Mutations in a minibinder against a plasmid maintenance system antidote protein

The target was a plasmid maintenance system antidote protein from Rhodospirillaceae, or possibly one domain of it: MSAPDDKPHHPGETLARRFMEPNRLGINQLARALAVPPNRISAILSGQRSITADTALRLARFFDTTALYWMNLQARYDLALTQQVLGEELRTTLSTLKDHQRTPLDNSPVAETAPPPLSEQAP

The starting design was a 68-residue minibinder: SAKEALWKAYYRRLEEIGKRWAERKAKMLANGEDVDEEEFNKEMAKEFSEFDDEFFKELDALEAAAAQ

Predicted complex (target, then binder):
């Protein structure tokens, strides 16, 4: 329950532990049931392939879940992983839209008729 | 039972294989290595496929012996 320095859990772990194992499904059996190549299943189980919308719809049909359940697992994993790598950098190097629209150093525009275009300030 | 034990070992082995490949990739990335994703996934998929084939051969043999 401490700070999330632990590695995030890929949705493939949920697929294996919560869906395949209770139902005694092997990789090839699941692949046939979903009409996908077995390599897609193995790549998901190892965390090397994301659950796409296509895969989520197939999983939802077969396991009687919503497709959104699988997409949420994937989205949460993607965000957690990316936050772990880039989160501090993004927070310190990027301003919010609100911050971008203010004069950062309290510089009021010098008697100009229009603010500068935001695109000239873009990265 | 023998079948139960076989399936339990199957999922343990799947987890072990997946973790090993994930750790290998994480180590390569941490060292700044450029990972060829397609080749990496192909090699990983080969190991999973070989394991799956061996497991189902074992399962089929067990089930055949139990049937008659």
């Amino acid at each position: 329950m401490s700070a999330p320095d632990d590695k995030p859990h890929h949705p493939g772990e949920t697929l294996a532990r919560r869906f395949m194992e209770p139902n005694r499904l092997g990789i090839n059996q699941l692949a046939r049931a979903l009409a996908v190549p077995p390599n897609r299943i193995s790549a998901i189980l190892s965390g090397q392939r994301s659950i796409t919308a296509d895969t989520a719809l197939r999983l939802a049909r077969f396991f009687d879940t919503t497709a959104l359940y699988w997409m949420n697992l994937q989205a949460r994993y993607d965000l957690a992983l990316t936050q772990q790598v880039l989160g501090e950098e993004l927070r310190t190097t990027l301003s919010t839209l609100k911050d971008h629209q203010r004069t950062p150093l309290d510089n009021s525009p010098v008697a100009e008729t229009a603010p500068p275009p935001l695109s000239e300030q873009a990265p | 039972s023998a079948k139960e034990a076989l399936w339990k070992a199957y999922y343990r082995r799947l987890e072990e294989i997946g973790k090993r490949w994930a750790e290998r990739k994480a180590k390569m990335l941490a060292n700044g290595e450029d990972v060829d994703e397609e080749e990496f996934n192909k090699e990983m998929a080969k190991e999973f496929s070989e394991f799956d084939d061996e497991f189902f051969k074992e399962l089929d043999a067990l089930e055949a012996a139990a049937a008659q």

The site comprised a loop at target R24, L25 and G26, flanked by helical residues including M20, I27 and N28, and a second stretch running from target P37 to Q48. It offered nonpolar side chains, exposed backbone and several polar groups. The starting binder met it with W7, Y10, Y11, L14 and E15 on helix 1, and M44, A45, F48, D52 and F56 on helix 2.

All structures and binding outcomes described here were computed, and none was measured in an experiment. Each mutant was compared with the parent sequence, meaning the best design up to that point.

(1) Y11F removed the hydroxyl from a helix 1 tyrosine that lay against target M20 and E21 and hydrogen-bonded to the backbone of M20 and L25. The mutant was predicted to be a far better binder and became the parent sequence. F11 gave up the hydrogen bonds, kept its contacts with target M20 and E21, and added A16. This largely nonpolar patch probably suited a plain ring better than one bearing a hydroxyl, whose hydrogen bonds may not have repaid the cost of leaving water.

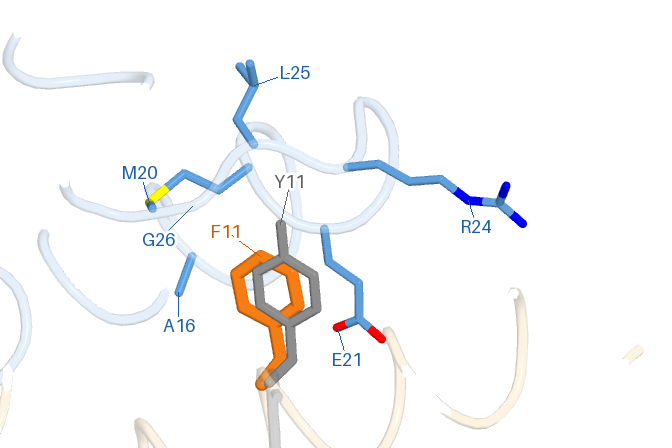
Binder Y11F beside target A16, M20, E21 and L25, with the old side chain in gray, the new one in orange and target residues in blue. Dashes in these pictures mark polar contacts in a single prediction; only those that persist from model to model count as bonds in the text.

(2) F48L replaced a helix 2 ring that rested on target I27, S42 and S46. The mutation amounted to a downgrade in predicted binding and was not kept. L48 still touched target I27 and S42 but no longer reached S46, suggesting that the smaller side chain covered this surface less well in this pose.

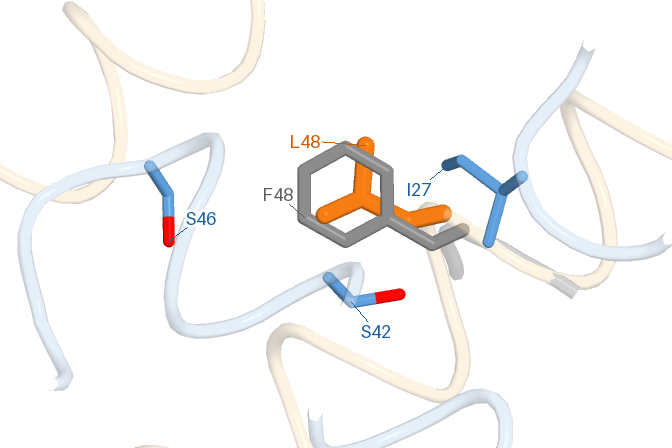
Binder F48L beside target I27, S42 and S46.

(3) L14K put a lysine in place of the helix 1 leucine that touched target I27. In the computation it seemed to hurt binding severely, and the parent sequence stood. No reliable pose emerged, so new contacts could not be assigned. One plausible cause was the cost of bringing a positive charge against a nonpolar surface that leucine had covered.

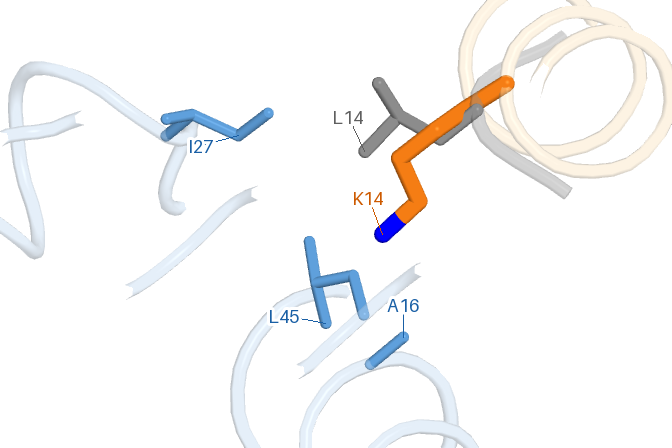
Binder L14K, laid onto the parent pose, with target A16, I27 and L45.

(4) E4V+L14F+N41T altered the same leucine on target I27, along with two peripheral binder residues: E4 on helix 1 grazed target R24, and N41 on helix 2 grazed target Q48. The consequence was much worse predicted binding, and the set was discarded. The binder could not be placed with confidence. Crowding by the larger ring at position 14 was a possible reason, but its effect could not be separated from those of the other mutations.

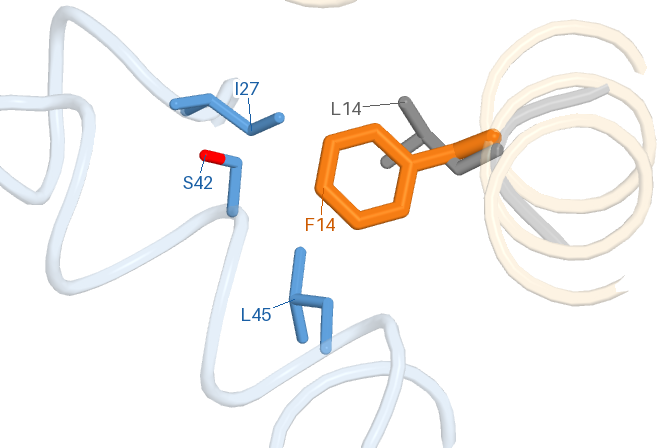
Binder L14F, laid onto the parent pose, with target I27, S42 and L45.

(5) F11H exchanged the ring lying on target A16, M20 and E21 for a smaller, polar one. In this mutant, modelled binding was greatly diminished, so F11 stayed. H11 left that patch and touched target R17. Binder D52 gained contact with target I27 and binder D53 bonded to target N28, while binder K3 and M44 lost target R24 and S46, respectively. Histidine was probably too polar to take over the nonpolar packing.

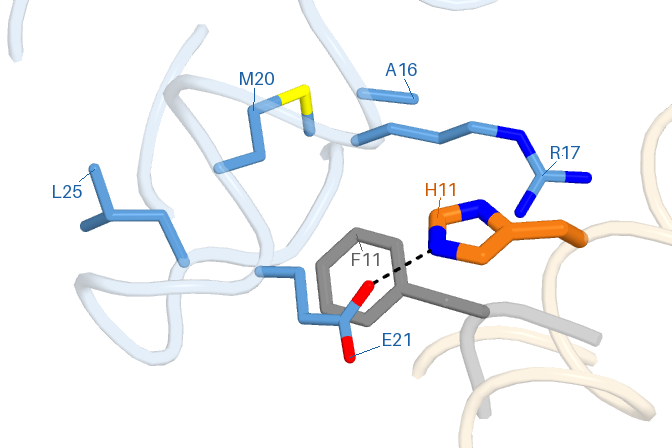
Binder F11H with target A16, R17, M20 and E21.

(6) W7I shrank the helix 1 tryptophan that spread across target R24, L25 and G26. Taken on its own, it appeared to disfavor predicted binding strongly and was dropped. I7 only brushed target R24, and binder K3 lost its contact with that arginine. A short, branched side chain apparently could not span the loop as the broad indole ring had.

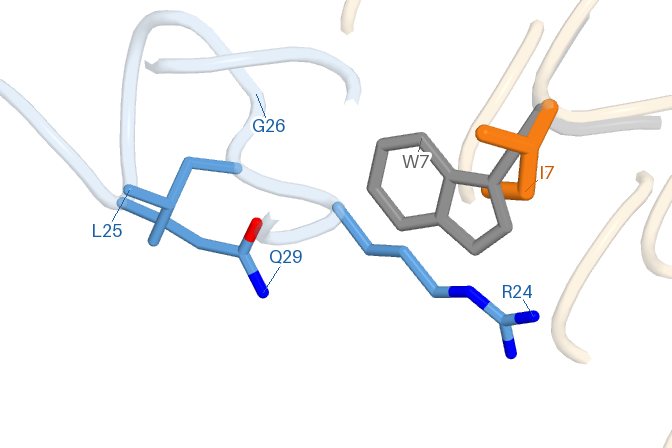
Binder W7I with target R24, L25, G26 and Q29.

(7) F11M substituted a flexible nonpolar chain for the ring on target A16, M20 and E21. The mutant was predicted to be a far poorer binder than the parent sequence, which was retained. There was no dependable pose to inspect. Together with the tyrosine and histidine results, this suggested that position 11 needed the shape of a ring as well as nonpolar character.

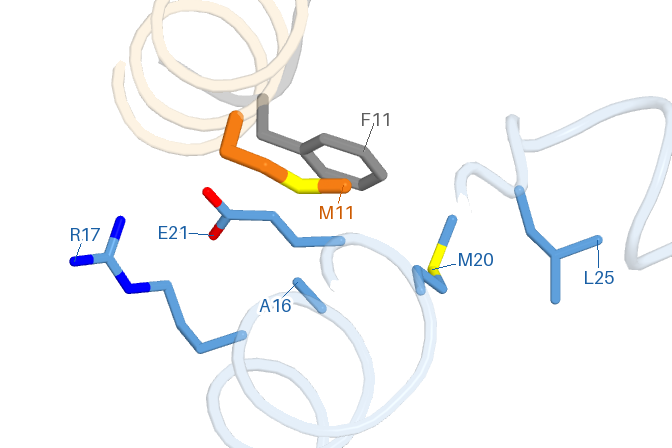
Binder F11M with target A16, M20 and E21.

(8) M44E introduced an acid on helix 2, where methionine had touched target A43, S46 and Q48. It represented an upgrade in predicted binding and joined Y11F in the parent sequence. The pose shifted, and E44 lay against target N39. Binder W7 gained target E21 but lost L25, binder F11 reached target L45, and binder E15 reached target S46. Binder K3 also moved away from the like charge of target R24. The benefit may have come from this reseating and the relief of repulsion, since the glutamate itself showed no salt bridge.

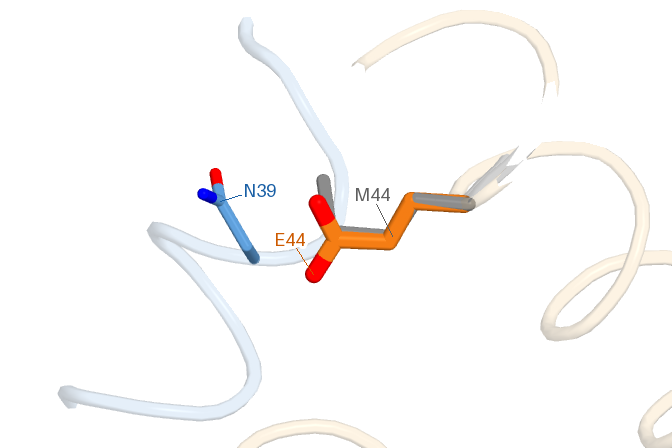
Binder M44E beside target N39, with the old binder laid onto the new pose.

(9) F56P replaced a helix 2 ring that lay over target R24 and G26. The mutation seemed to hurt modelled binding badly and was not carried forward. P56 made only glancing contact with target R24. Loss of the ring's packing was a likely cause, and proline, which lacks the backbone hydrogen used in helical bonding, may also have disturbed the helix.

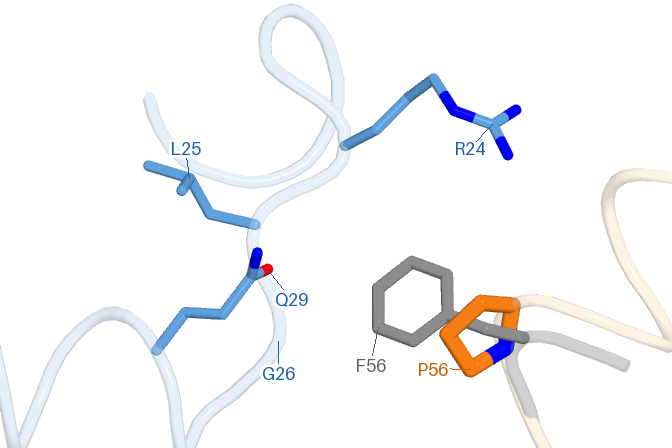
Binder F56P with target R24, L25, G26 and Q29.

(10) Y10R changed the helix 1 tyrosine that hydrogen-bonded to the backbone of target I27. Its computed consequence was much weaker binding, and Y10 was retained. R10 merely skimmed target M20 and L25 to I27, without that bond. Binder F11 and L14 picked up target E13 and L45, but binder W7, F11 and F48 lost target R24, M20 and P38, respectively. The flexible, charged arginine probably failed to hold the loop as tyrosine had, unsettling the neighboring contacts.

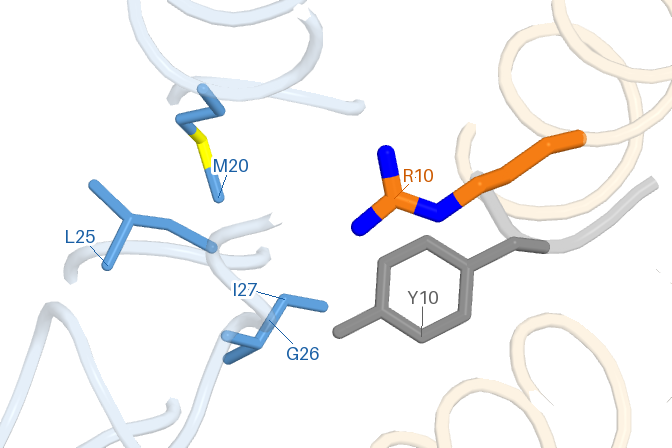
Binder Y10R with target M20, L25, G26 and I27.

(11) A45N placed an amide at a helix 2 alanine that touched target P38. In this mutant, predicted binding was preserved at about the same level, and the parent sequence did not change. N45 kept target P38, touched N39 and hydrogen-bonded to the N39 backbone. Binder S49 gained a bond to target N28, and binder F48 traded target P38 for N39. The added hydrogen bonds brought no clear benefit, perhaps because they only replaced bonds to water.

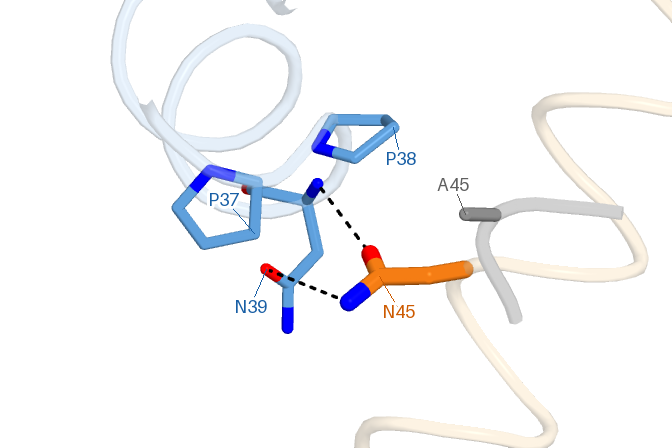
Binder A45N with target P37, P38 and N39.

(12) F11Y+E44M+F56M reversed both retained mutations and replaced a helix 2 ring. In the parent sequence, F11 touched target A16, M20 and L45, E44 touched target N39, and F56 covered target R24 and G26. Taken together, the mutations appeared to disfavor computed binding strongly and were rejected. Y11 lay against target A16, R17 and E21, bonding to E21 and the A16 backbone. M44 had no stable partner, and M56 only grazed the target. Binder S49 gained bonds to target N28, but binder L14 and E15 lost target I27 and S46. The result agreed with the earlier single mutations at these positions, although the share of each remained unknown.

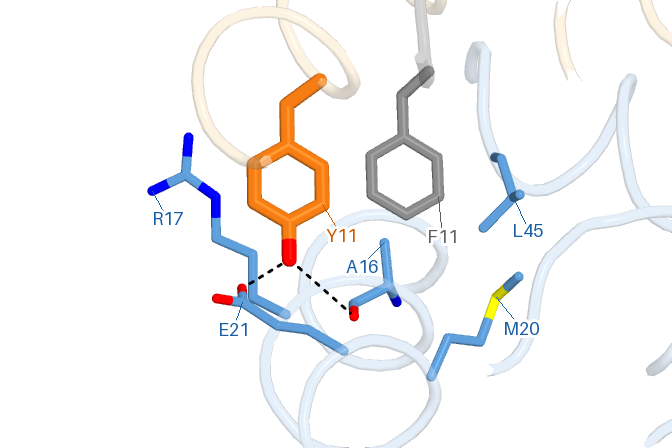
Binder F11Y with target A16, R17, M20, E21 and L45.

(13) Y10F+F11Y+L14E changed a cluster on helix 1, where Y10 bonded to the backbone of target I27, F11 occupied the nonpolar patch and L14 lay against target I27. The mutant was predicted to be a poorer binder and was not kept. In a shifted pose, F10 touched target G26, while Y11 contacted target M20, G26, I27 and L45 and bonded to the L25 backbone. E14 took over the bond to the target I27 backbone. Binder E4 formed a salt bridge with target R17, but binder W7 and E44 lost target R24 and N39. The new polar contacts may have partly offset the losses, and no single mutation could be blamed.

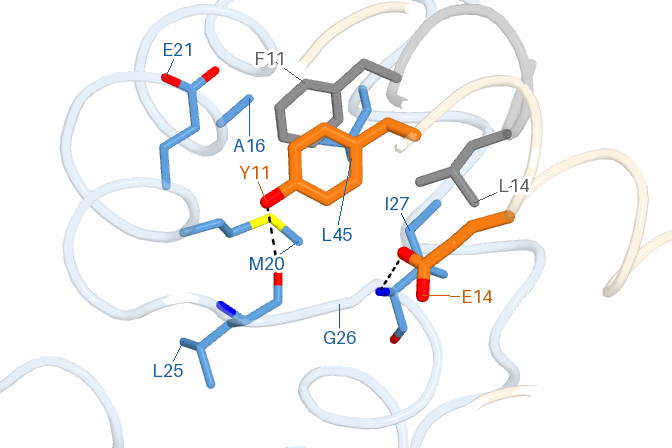
Binder F11Y+L14E with target M20, L25, G26, I27 and L45.

(14) F11L+A45V+F48M removed two rings and enlarged the alanine beside target P38. F11 had contacted target A16, M20 and L45, and F48 had contacted target I27, P38 and S42. The combination was a large downgrade in predicted binding, leaving the parent sequence in place. No trustworthy pose was obtained. Loss of the ring at position 11 was a reasonable suspect, given F11M, but this mutant did not isolate it.

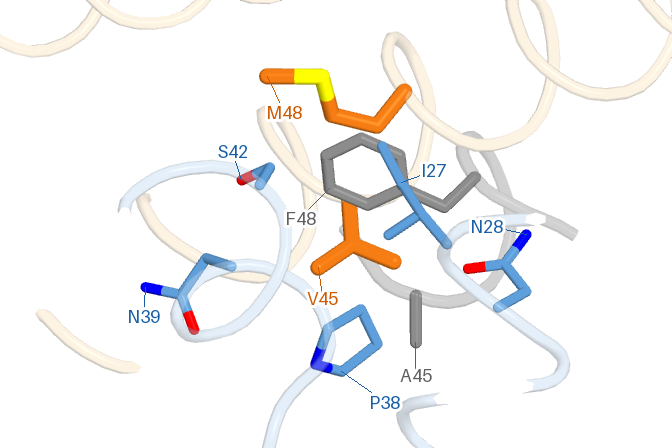
Binder A45V+F48M with target I27, P38, N39 and S42.

(15) D52N neutralized a helix 2 aspartate that touched target G26 and N28 and hydrogen-bonded to the backbone of I27 and N28. It seemed to hurt predicted binding severely and was discarded. The complex could not be modelled with confidence. A carboxylate can accept hydrogen bonds on both oxygens and suits the exposed backbone NH groups at the start of a helix. Asparagine, though similar in size, probably could not reproduce that arrangement.

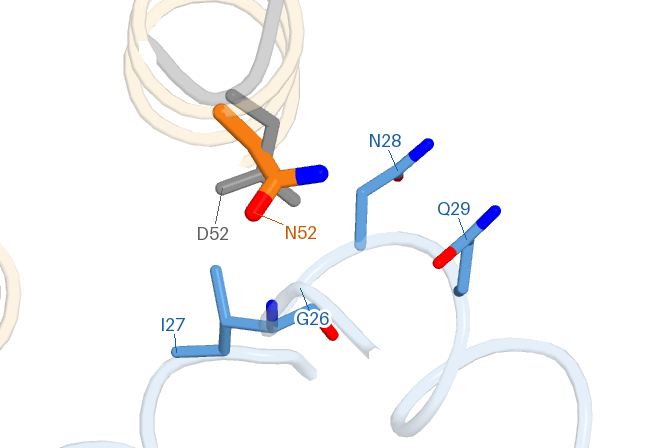
Binder D52N, laid onto the parent pose, with target G26, I27, N28 and Q29.

(16) L14I+A45I+F48W reshaped three nonpolar contacts: L14 with target I27, A45 with target P38, and F48 with target I27, P38 and S42. The consequence was worse modelled binding, and none of the mutations was kept. I14 touched target S42 and L45 as well as I27, while I45 and W48 retained their predecessors' partners. Binder E44 lost target N39. Apart from that loss, the contacts did little to explain the decline.

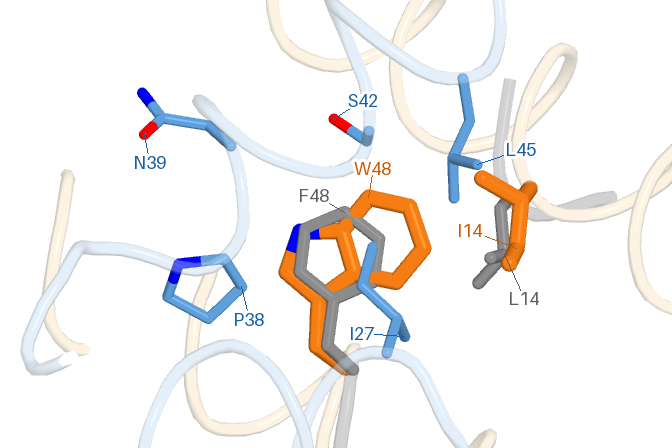
Binder L14I+F48W with target I27, P38, S42 and L45.

(17) A22N changed a helix 1 alanine that had no persistent contact with the target. In this mutant, computed binding was essentially preserved, and the parent sequence stayed as it was. N22 formed a hydrogen bond to target N39. Such a bond at the edge of the interface probably competed with water and so added little.

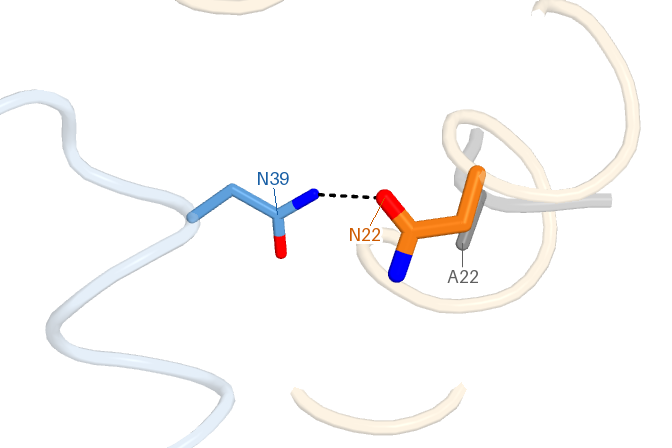
Binder A22N with target N39.

(18) G18S+A45N+F48L combined a mutation on helix 1, where G18 grazed target S42, with two on helix 2, where A45 touched target P38 and F48 touched target I27, P38 and S42. Taken together, they appeared to favor predicted binding, and all three were kept. S18 lay against target S42 and bonded to Q48. N45 touched target P38 and N39 and bonded to the N39 backbone, and L48 settled on target N39 and S42. Binder N41 and S49 gained bonds to target N39 and N28, respectively. A45N alone had been neutral, and F48L had been unfavorable in an earlier parent sequence. The gain could therefore have reflected G18S, the pose adopted after M44E, or cooperation among the mutations.

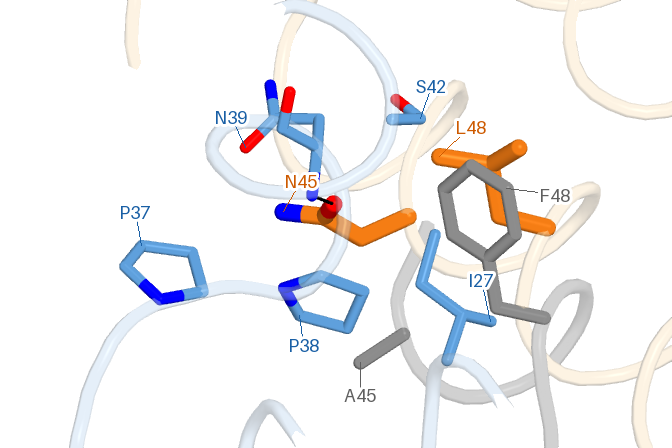
Binder A45N+F48L with target I27, P37, P38, N39 and S42.

The best design overall carried Y11F+G18S+M44E+A45N+F48L. It was predicted to bind far better than the starting design, and its interface was modelled with confidence.

Its sequence was: SAKEALWKAYFRRLEEISKRWAERKAKMLANGEDVDEEEFNKEENKELSEFDDEFFKELDALEAAAAQ

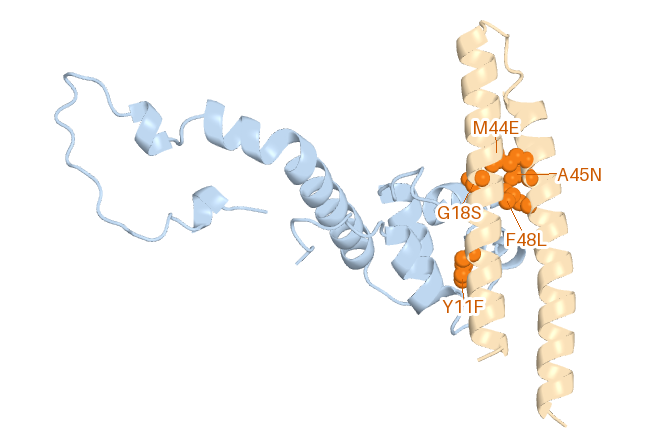
The whole final complex, with the target in pale blue, the binder in pale orange and the side chains that differ from the start as orange spheres.

The predictions favored a binder that surrounded the target's R24 to G26 loop and the adjoining nonpolar patch with aromatic side chains. Phenylalanine was the best residue tried at binder position 11, against target A16, M20 and L45. Binder W7 and F56 supplied broad rings beside target R24, and leucine was preferred at binder position 14, against target I27. The exposed target backbone at I27 and N28 was best served by binder Y10 and the carboxylate of D52. Binder D60 and E63 formed salt bridges with target R24 in the final model, although neither was tested by mutation.

Toward target N39, S42 and Q48, the predictions favored a more polar binder surface, with glutamate at position 44 and with S18, N45 and L48 taken as a set. They disfavored tyrosine, histidine or methionine at binder position 11, isoleucine at 7, arginine at 10, lysine at 14, a neutral amide at 52 and proline at 56. They also gave little reward to extra hydrogen bonds alone, especially where those came at the expense of nonpolar packing.